Antibody Fv variants against an Acinetobacter lipoprotein

The target was a lipoprotein from Acinetobacter, possibly a single domain of it: MKKLIFAGLCLSLSTLACAGAKESLVGKRLVLDLPDTECAGLSFAKNGKDAAMYAEMGQCQDPLPLRVKWLDDKTFILIEKVRTNNISPPRSYLYKVQSVNQHYVKLTQIWTGWGDSKDDTLGYYFK

The starting Fv, with heavy chain (HC) and light chain (LC) each numbered sequentially: VH: QVQLQESGPGLVKPSETLSLTCAVSGYSLNSHYPSGWIRQPPGKGLEWIGSILTRVFATYNPSLKSRVTISVDTSKNQFSLKLSSVTAADTAVYYCAGRPGENPDEVNWGQGTLVTVSS VL: QSVLTQPPSVSAAPGQKVTISCSGSSSNIGGKRVSWYQQLPGTAPKRLIYDNNKKPSGIPDRFSGSKSGTSATLGITGLQTGDEADYYCGTGHRFFRGVFGGGTKLEIK

Folding the sequences together gives this model.
Amino acid sequence: MKKLIFAGLCLSLSTLACAGAKESLVGKRLVLDLPDTECAGLSFAKNGKDAAMYAEMGQCQDPLPLRVKWLDDKTFILIEKVRTNNISPPRSYLYKVQSVNQHYVKLTQIWTGWGDSKDDTLGYYFK
Amino acid sequence: QVQLQESGPGLVKPSETLSLTCAVSGYSLNSHYPSGWIRQPPGKGLEWIGSILTRVFATYNPSLKSRVTISVDTSKNQFSLKLSSVTAADTAVYYCAGRPGENPDEVNWGQGTLVTVSS
Amino acid sequence: QSVLTQPPSVSAAPGQKVTISCSGSSSNIGGKRVSWYQQLPGTAPKRLIYDNNKKPSGIPDRFSGSKSGTSATLGITGLQTGDEADYYCGTGHRFFRGVFGGGTKLEIK
Repeated sequence: MKKLIFAGLCLSLSTLACAGAKESLVGKRLVLDLPDTECAGLSFAKNGKDAAMYAEMGQCQDPLPLRVKWLDDKTFILIEKVRTNNISPPRSYLYKVQSVNQHYVKLTQIWTGWGDSKDDTLGYYFK
Repeated sequence: QVQLQESGPGLVKPSETLSLTCAVSGYSLNSHYPSGWIRQPPGKGLEWIGSILTRVFATYNPSLKSRVTISVDTSKNQFSLKLSSVTAADTAVYYCAGRPGENPDEVNWGQGTLVTVSS
Repeated sequence: QSVLTQPPSVSAAPGQKVTISCSGSSSNIGGKRVSWYQQLPGTAPKRLIYDNNKKPSGIPDRFSGSKSGTSATLGITGLQTGDEADYYCGTGHRFFRGVFGGGTKLEIK
């Protein structure tokens, strides 16, 4: 029995370019797929090192600057670039790409805080 | 029945961090509707501090942004406020507020808690 | 100082009508939805109006809201002594976010 379990374009008997999850997100703007959202979501700069977080509540033009560290093709950490207080380290957000296609991506935020909170999977549209 | 209740120290020393918790009952913060904090200095008007959508996407009042953090703990069904480097100007009644569902006219406020910043 | 301007106080007799104004700019009222809040003495604020002119369930018809250009108005008819409160306008996307006006004290005389 083969242990080959692949999705998408990564399995081929012929040589086809396979877009990884990182490649699919670099240079893209993601808009959160929840009711009543205007602009909440993420953007990834083309340089692969910078990102931004857009919050709801009427401040779409003032995103939070982040740096991004890719741990592997599907796993990344977003880290706050701008100091927001005197006593805490920069906020960080650990993400795993659950699925991605031409129009939609599901990201799981891994819970890294205290207590027993679960990981949180949310969908995003590409803009 | 939806209920929001603020808790935390009523007295905070200058330069320290004000820390409040809002306990939510009657709905789950896993529903991903906005939660927020508002304050009211004694005898004065309301000032929005910040709001958070999901547990990640937060927006803060520009005048407070450098000193404020809002976070959500879905395992305890609570959300919190931290305001650093407080002064006497931060003395106020602090309210938490939340929207339990899709209905935009269902915004619930806590009863409020007075926090005094004094030596 | 608030960027939304309300009169500090208004007064009227029971049964009469009042309006409370909220003046702003194109960057707030002009481009955003307006809410109105009632704060009875010693209590938390209660939303009266959202999305400029819509009322939550349980808000009497005698409360109304409107918006024109960079100004918004709360109207209250058939005034009752129980309407004596502070009234706040606010801008932002739904509920409690955004910017609040300085508040208007309504006295019933």

All structures and binding effects here are computed estimates and would need confirming by experiment.

Against the target, lysine in place of LC Arg94 made for a better predicted binder. In CDR-L3, the arginine had packed against the target's Asp36 and formed a salt bridge with it. Lysine kept the positive charge and the packing but showed no salt bridge in this model, so the contacts did not explain the gain. The variant became the parent sequence.

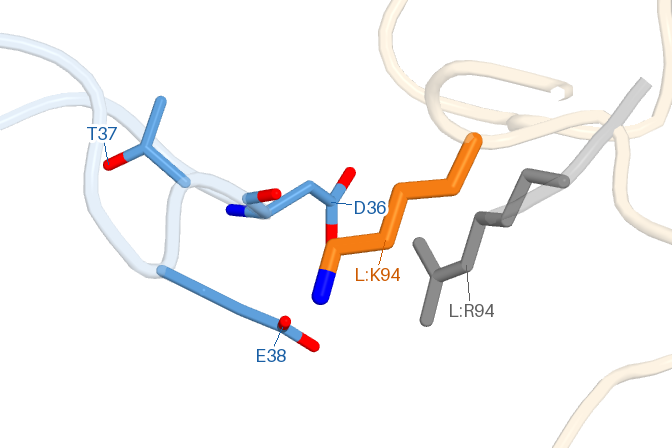
Lysine (new side chain, orange) in place of LC Arg94 (old side chain, gray), with target Asp36, Thr37 and Glu38 in blue. Here and below, any dashes link polar atoms that lie close in one sampled model; only those that persist from model to model count as bonds in the text.

The next model had tryptophan in place of HC Arg55, and it appeared to impair binding severely. This CDR-H2 arginine had hydrogen-bonded to the target's Gln109 and the backbone of Lys118 while lying against Trp111. Tryptophan touched more residues and kept a backbone hydrogen bond to Gln109, but the Lys118 bond disappeared and the pose shifted. A rigid ring probably could not reproduce arginine's reach and multiple hydrogen-bond donors. The swap was dropped.

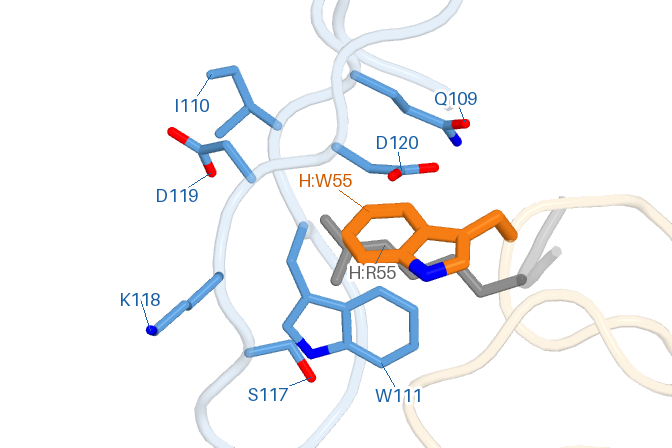
Tryptophan in place of HC Arg55, with target Gln109, Trp111 and Ser117 to Asp120.

With asparagine in place of HC Thr59 and lysine in place of HC Tyr60, binding was expected to decrease relative to the parent sequence. Asparagine preserved threonine's hydrogen bond to the backbone of target Glu56 and its packing on Met57, but traded Gln59 for Ala55. The tyrosine had only grazed target Gln59 and Arg91, and lysine found no stable partner. HC Arg55 also lost its bond to the Gln109 backbone. Neither CDR-H2 swap could be blamed individually, and both were discarded.

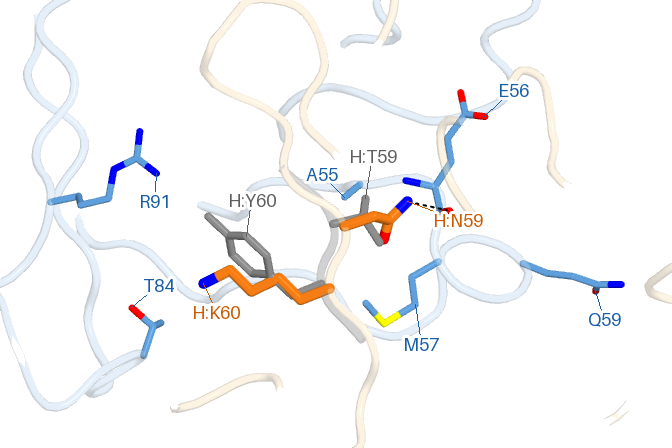
Asparagine and lysine in place of HC Thr59 and Tyr60, with target Ala55, Glu56, Met57, Gln59 and Arg91.

Tyrosine in place of HC His32 made for a much worse predicted binder. The CDR-H1 histidine had rested against the target's Leu34 and Leu122. The variant could not be placed on the target with confidence, so its contacts were unknown, though the larger ring may have been too bulky for the space. Histidine stayed.

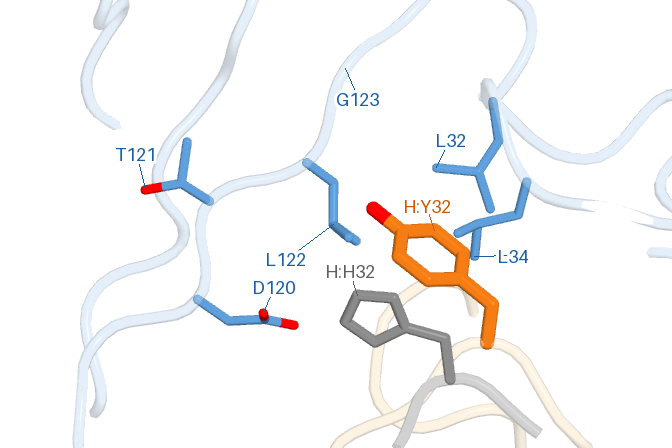
Tyrosine in place of HC His32, overlaid on the parent's pose, with target Leu32, Leu34, Asp120 and Leu122.

Alanine in place of HC Phe57 was modeled next and appeared to weaken binding sharply. The CDR-H2 phenylalanine had covered a largely hydrophobic patch formed by target Leu32, Gly41, Met53 and Tyr124. No reliable pose emerged with alanine, whose methyl group would presumably leave most of that patch bare. The parent sequence was kept.

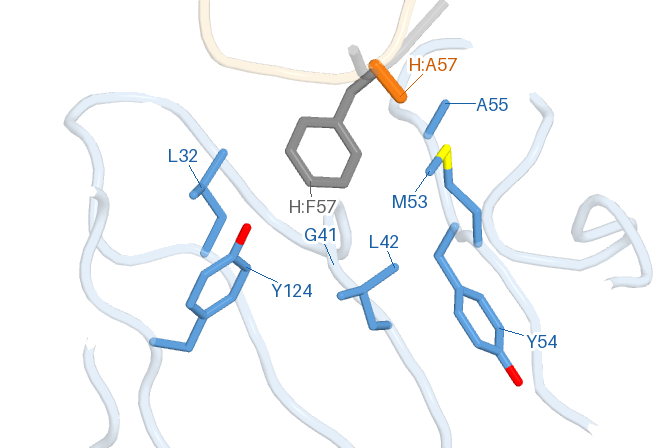
Alanine in place of HC Phe57, overlaid on the parent's pose, with target Leu32, Gly41, Met53 and Tyr124.

Once leucines stood in place of both HC Phe57 and LC Phe95, binding was expected to fall far below that of the parent sequence. Besides the HC ring on its patch, this removed a CDR-L3 ring that had packed against target Asp36, Thr37, Glu56 and Met57. The model settled on no trustworthy arrangement. Leucine is hydrophobic but lacks a broad, flat face, which may have mattered at either site or both. Neither swap was retained.

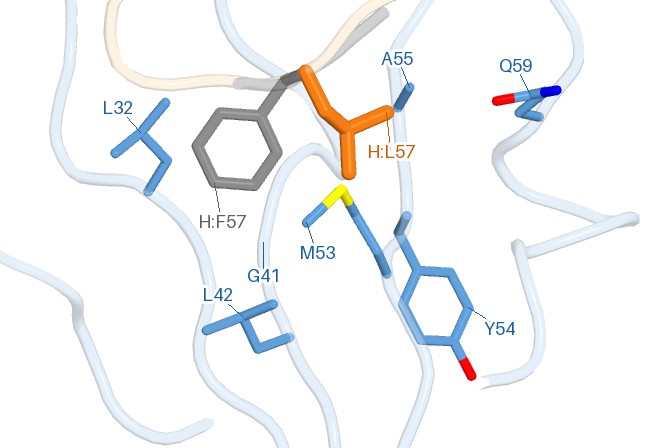
Leucine in place of HC Phe57, overlaid on the parent's pose, with target Leu32, Gly41 and Met53.

Arginine in place of HC Glu102 made for a better predicted binder. The CDR-H3 glutamate had been at the edge of contact with target Asp36, whereas arginine packed against Pro35. Removing a negative charge near an acidic loop plausibly helped, although no new salt bridge appeared. This variant became the parent sequence.

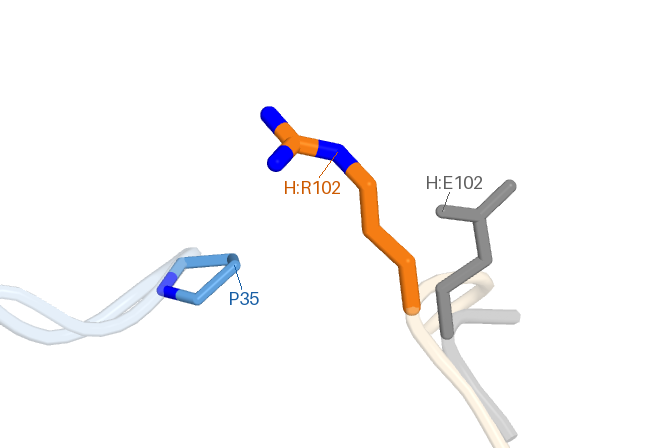
Arginine in place of HC Glu102, with target Pro35.

In the model with isoleucine in place of HC Leu53, the swap appeared to impair binding. The CDR-H2 leucine had packed against target Leu32, while isoleucine only brushed Leu32 and Thr37. Contacts from HC His32 to Leu122 and from HC Arg102 to Pro35 were also lost. Since the two side chains are isomers, branching closer to the backbone was the likely problem. Leucine was kept.

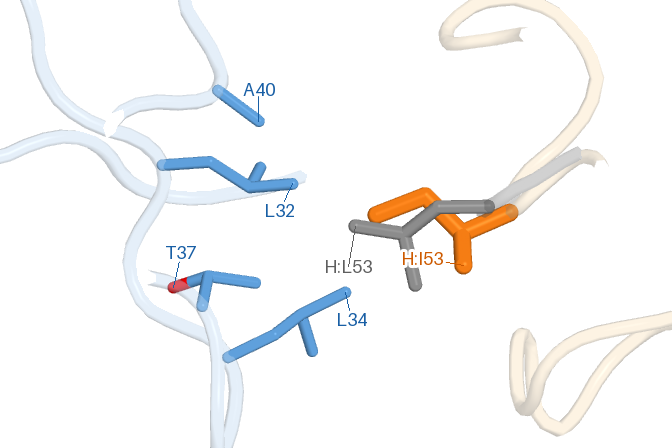
Isoleucine in place of HC Leu53, with target Leu32, Leu34, Thr37 and Ala40.

With serine in place of HC Thr59 and tyrosine in place of LC Arg97, binding was expected to increase over the parent sequence. In the current parent's model, threonine merely packed on target Glu56. Serine hydrogen-bonded to that residue's backbone and touched Met57, and HC Leu53 gained a contact with Leu34. Neither residue at LC position 97, in CDR-L3, engaged the target consistently. The smaller serine may have fitted more easily, but threonine had made the same bond in earlier models, and neither swap was tested alone. Both entered the parent sequence.

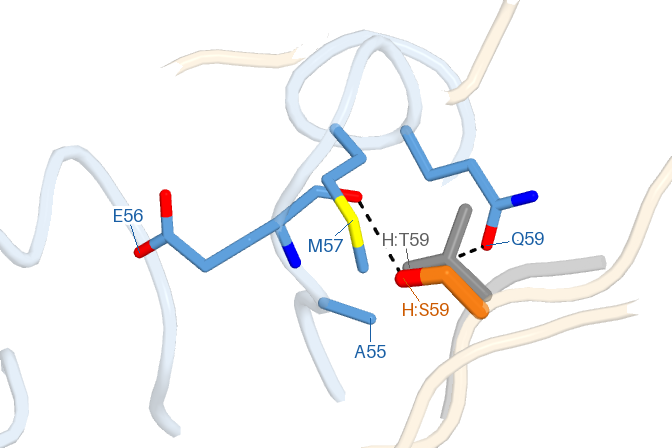
Serine in place of HC Thr59, with target Ala55, Glu56, Met57 and Gln59.

Lysine in place of HC Pro104, together with tyrosine in place of LC Phe96, made for an essentially unchanged predicted binder. Position 104 in CDR-H3 had no lasting target contact with either side chain. In CDR-L3, tyrosine packed against target Glu56 and Met57, where phenylalanine had only skimmed Met57. The added contact brought the pair no evident benefit, and the parent sequence stood.

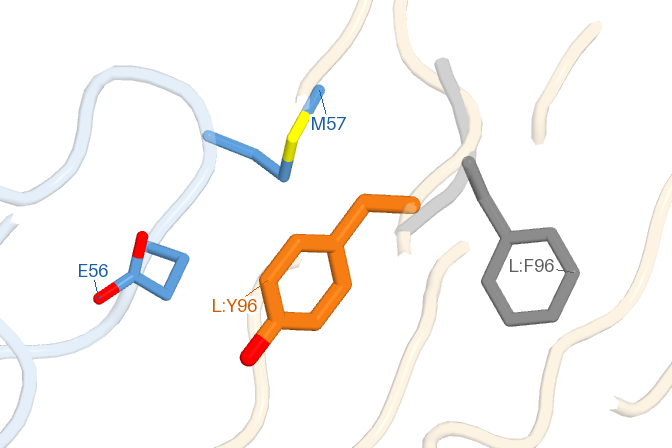
Tyrosine in place of LC Phe96, with target Glu56 and Met57.

Threonine in place of HC Val56 was modeled alongside tyrosine in place of LC Phe96, and binding appeared largely unaffected. Threonine, similar in shape to valine, maintained the CDR-H2 packing on target Met53 and Tyr93. It added a hydrogen bond to Gln109, but HC Arg55 lost one to the same residue. The tyrosine again lay against Glu56 and Met57. Neither swap was adopted.

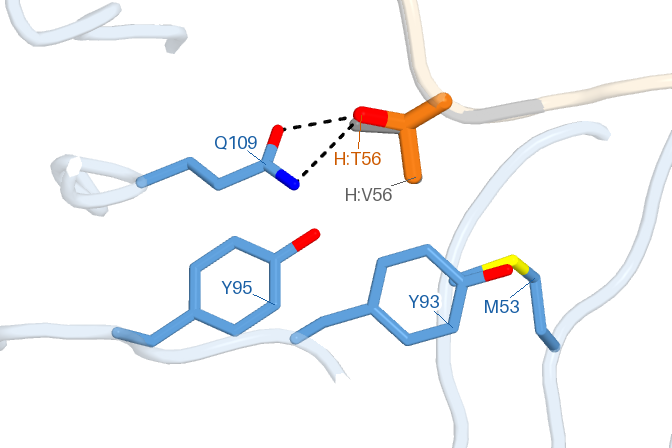
Threonine in place of HC Val56, with target Met53, Tyr93, Tyr95 and Gln109.

With proline in place of HC Leu53 and aspartate in place of HC Ser59, binding was expected to drop steeply from the parent sequence. Leucine had packed on target Leu32 and Leu34, and serine had bonded to the Glu56 backbone and touched Met57. The variant yielded no dependable pose. Proline could have distorted CDR-H2, and aspartate could have been repelled near Glu56, but their effects could not be separated. Both were rejected.

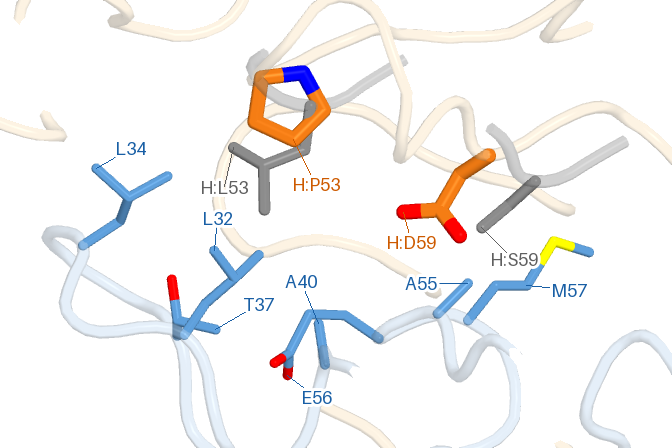
Proline and aspartate in place of HC Leu53 and Ser59, with target Leu32, Leu34, Glu56 and Met57.

Tyrosine in place of HC Arg55 made for a far worse predicted binder. Arginine's hydrogen bonds to target Gln109 and Lys118 and its packing on Trp111 gave way to packing on Asp120 alone. Together with the tryptophan result, this suggested that the site needed a long, flexible hydrogen-bond donor more than aromatic bulk. Arginine remained.

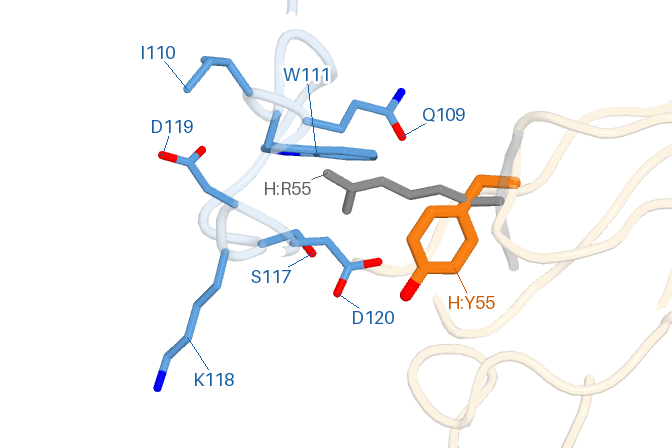
Tyrosine in place of HC Arg55, with target Gln109, Trp111, Lys118 and Asp120.

Modeled on its own, threonine in place of HC Val56 appeared to leave binding about the same. Packing on target Met53 and Tyr93 persisted, and threonine again gained a bond to Gln109 as HC Arg55 lost one. The exchange probably canceled out, and the result implied that the earlier tyrosine at LC position 96 had also done little. The parent sequence kept valine.

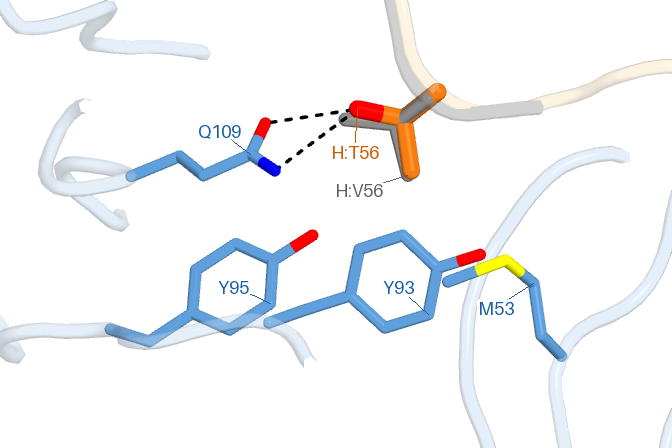
Threonine in place of HC Val56, with target Met53, Tyr93, Tyr95 and Gln109.

When threonine in place of HC Val56 was paired with serine in place of LC His93, binding was expected to stay roughly level with the parent sequence. Threonine behaved as before. The CDR-L3 histidine had packed against target Glu38 and hydrogen-bonded to it, whereas serine only grazed Glu38 and Met57. Because threonine alone had been neutral, the histidine's contacts seemed to contribute little. Neither swap was carried forward.

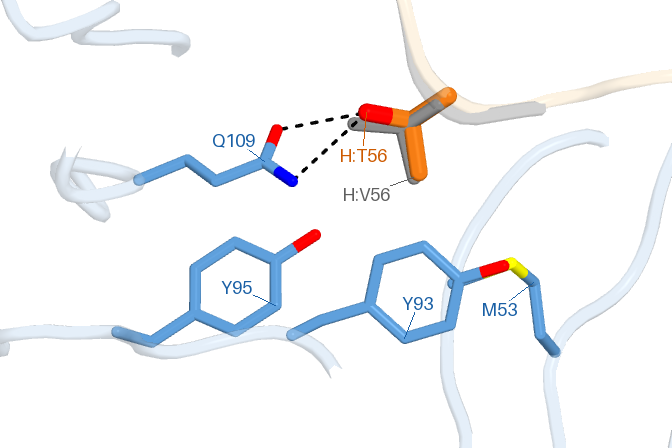
Threonine in place of HC Val56, shown with target Met53, Tyr93, Tyr95 and Gln109.

The best design combined LC Lys94, LC Tyr97, HC Ser59 and HC Arg102. It was predicted to bind far better than the starting Fv, with moderate confidence in the interface.

Its sequence was: VH: QVQLQESGPGLVKPSETLSLTCAVSGYSLNSHYPSGWIRQPPGKGLEWIGSILTRVFASYNPSLKSRVTISVDTSKNQFSLKLSSVTAADTAVYYCAGRPGRNPDEVNWGQGTLVTVSS VL: QSVLTQPPSVSAAPGQKVTISCSGSSSNIGGKRVSWYQQLPGTAPKRLIYDNNKKPSGIPDRFSGSKSGTSATLGITGLQTGDEADYYCGTGHKFFYGVFGGGTKLEIK

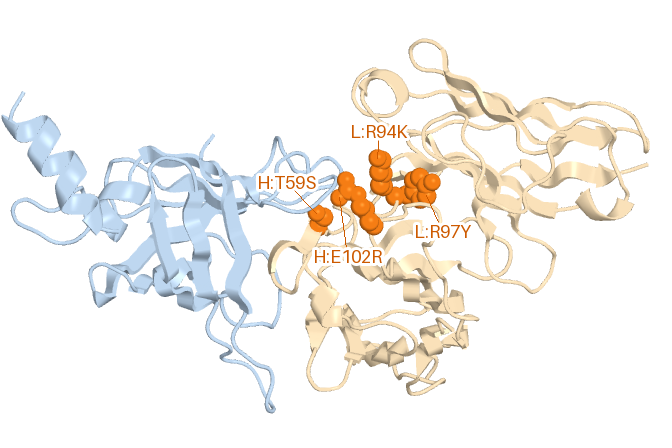
The final complex, with the target in pale blue, the binder in pale orange and side chains that differ from the start as orange spheres.

The predictions favored an interface centered on CDR-H2. They called for an aromatic ring at HC Phe57 over target Leu32, Gly41, Met53 and Tyr124, leucine at HC position 53 against Leu32 and Leu34, and arginine at HC position 55 reaching Gln109, Trp111 and Lys118. HC position 56 accepted valine or threonine, and the best design had a small, neutral serine at position 59 beside the Glu56 backbone. In CDR-H1, histidine at position 32 suited target Leu34, Asp120 and Leu122.

The models also favored positive charge near the target's acidic Asp36 loop. In the final one, HC Arg99 and LC Lys94 both formed salt bridges with Asp36 and LC Phe95 packed against it, while arginine had been preferred to glutamate at HC position 102. The predictions argued against aromatics at HC position 55, tyrosine at 32, isoleucine at 53 and loss of the ring at 57. Extra contacts alone were not enough to improve predicted binding, particularly when they displaced existing hydrogen bonds.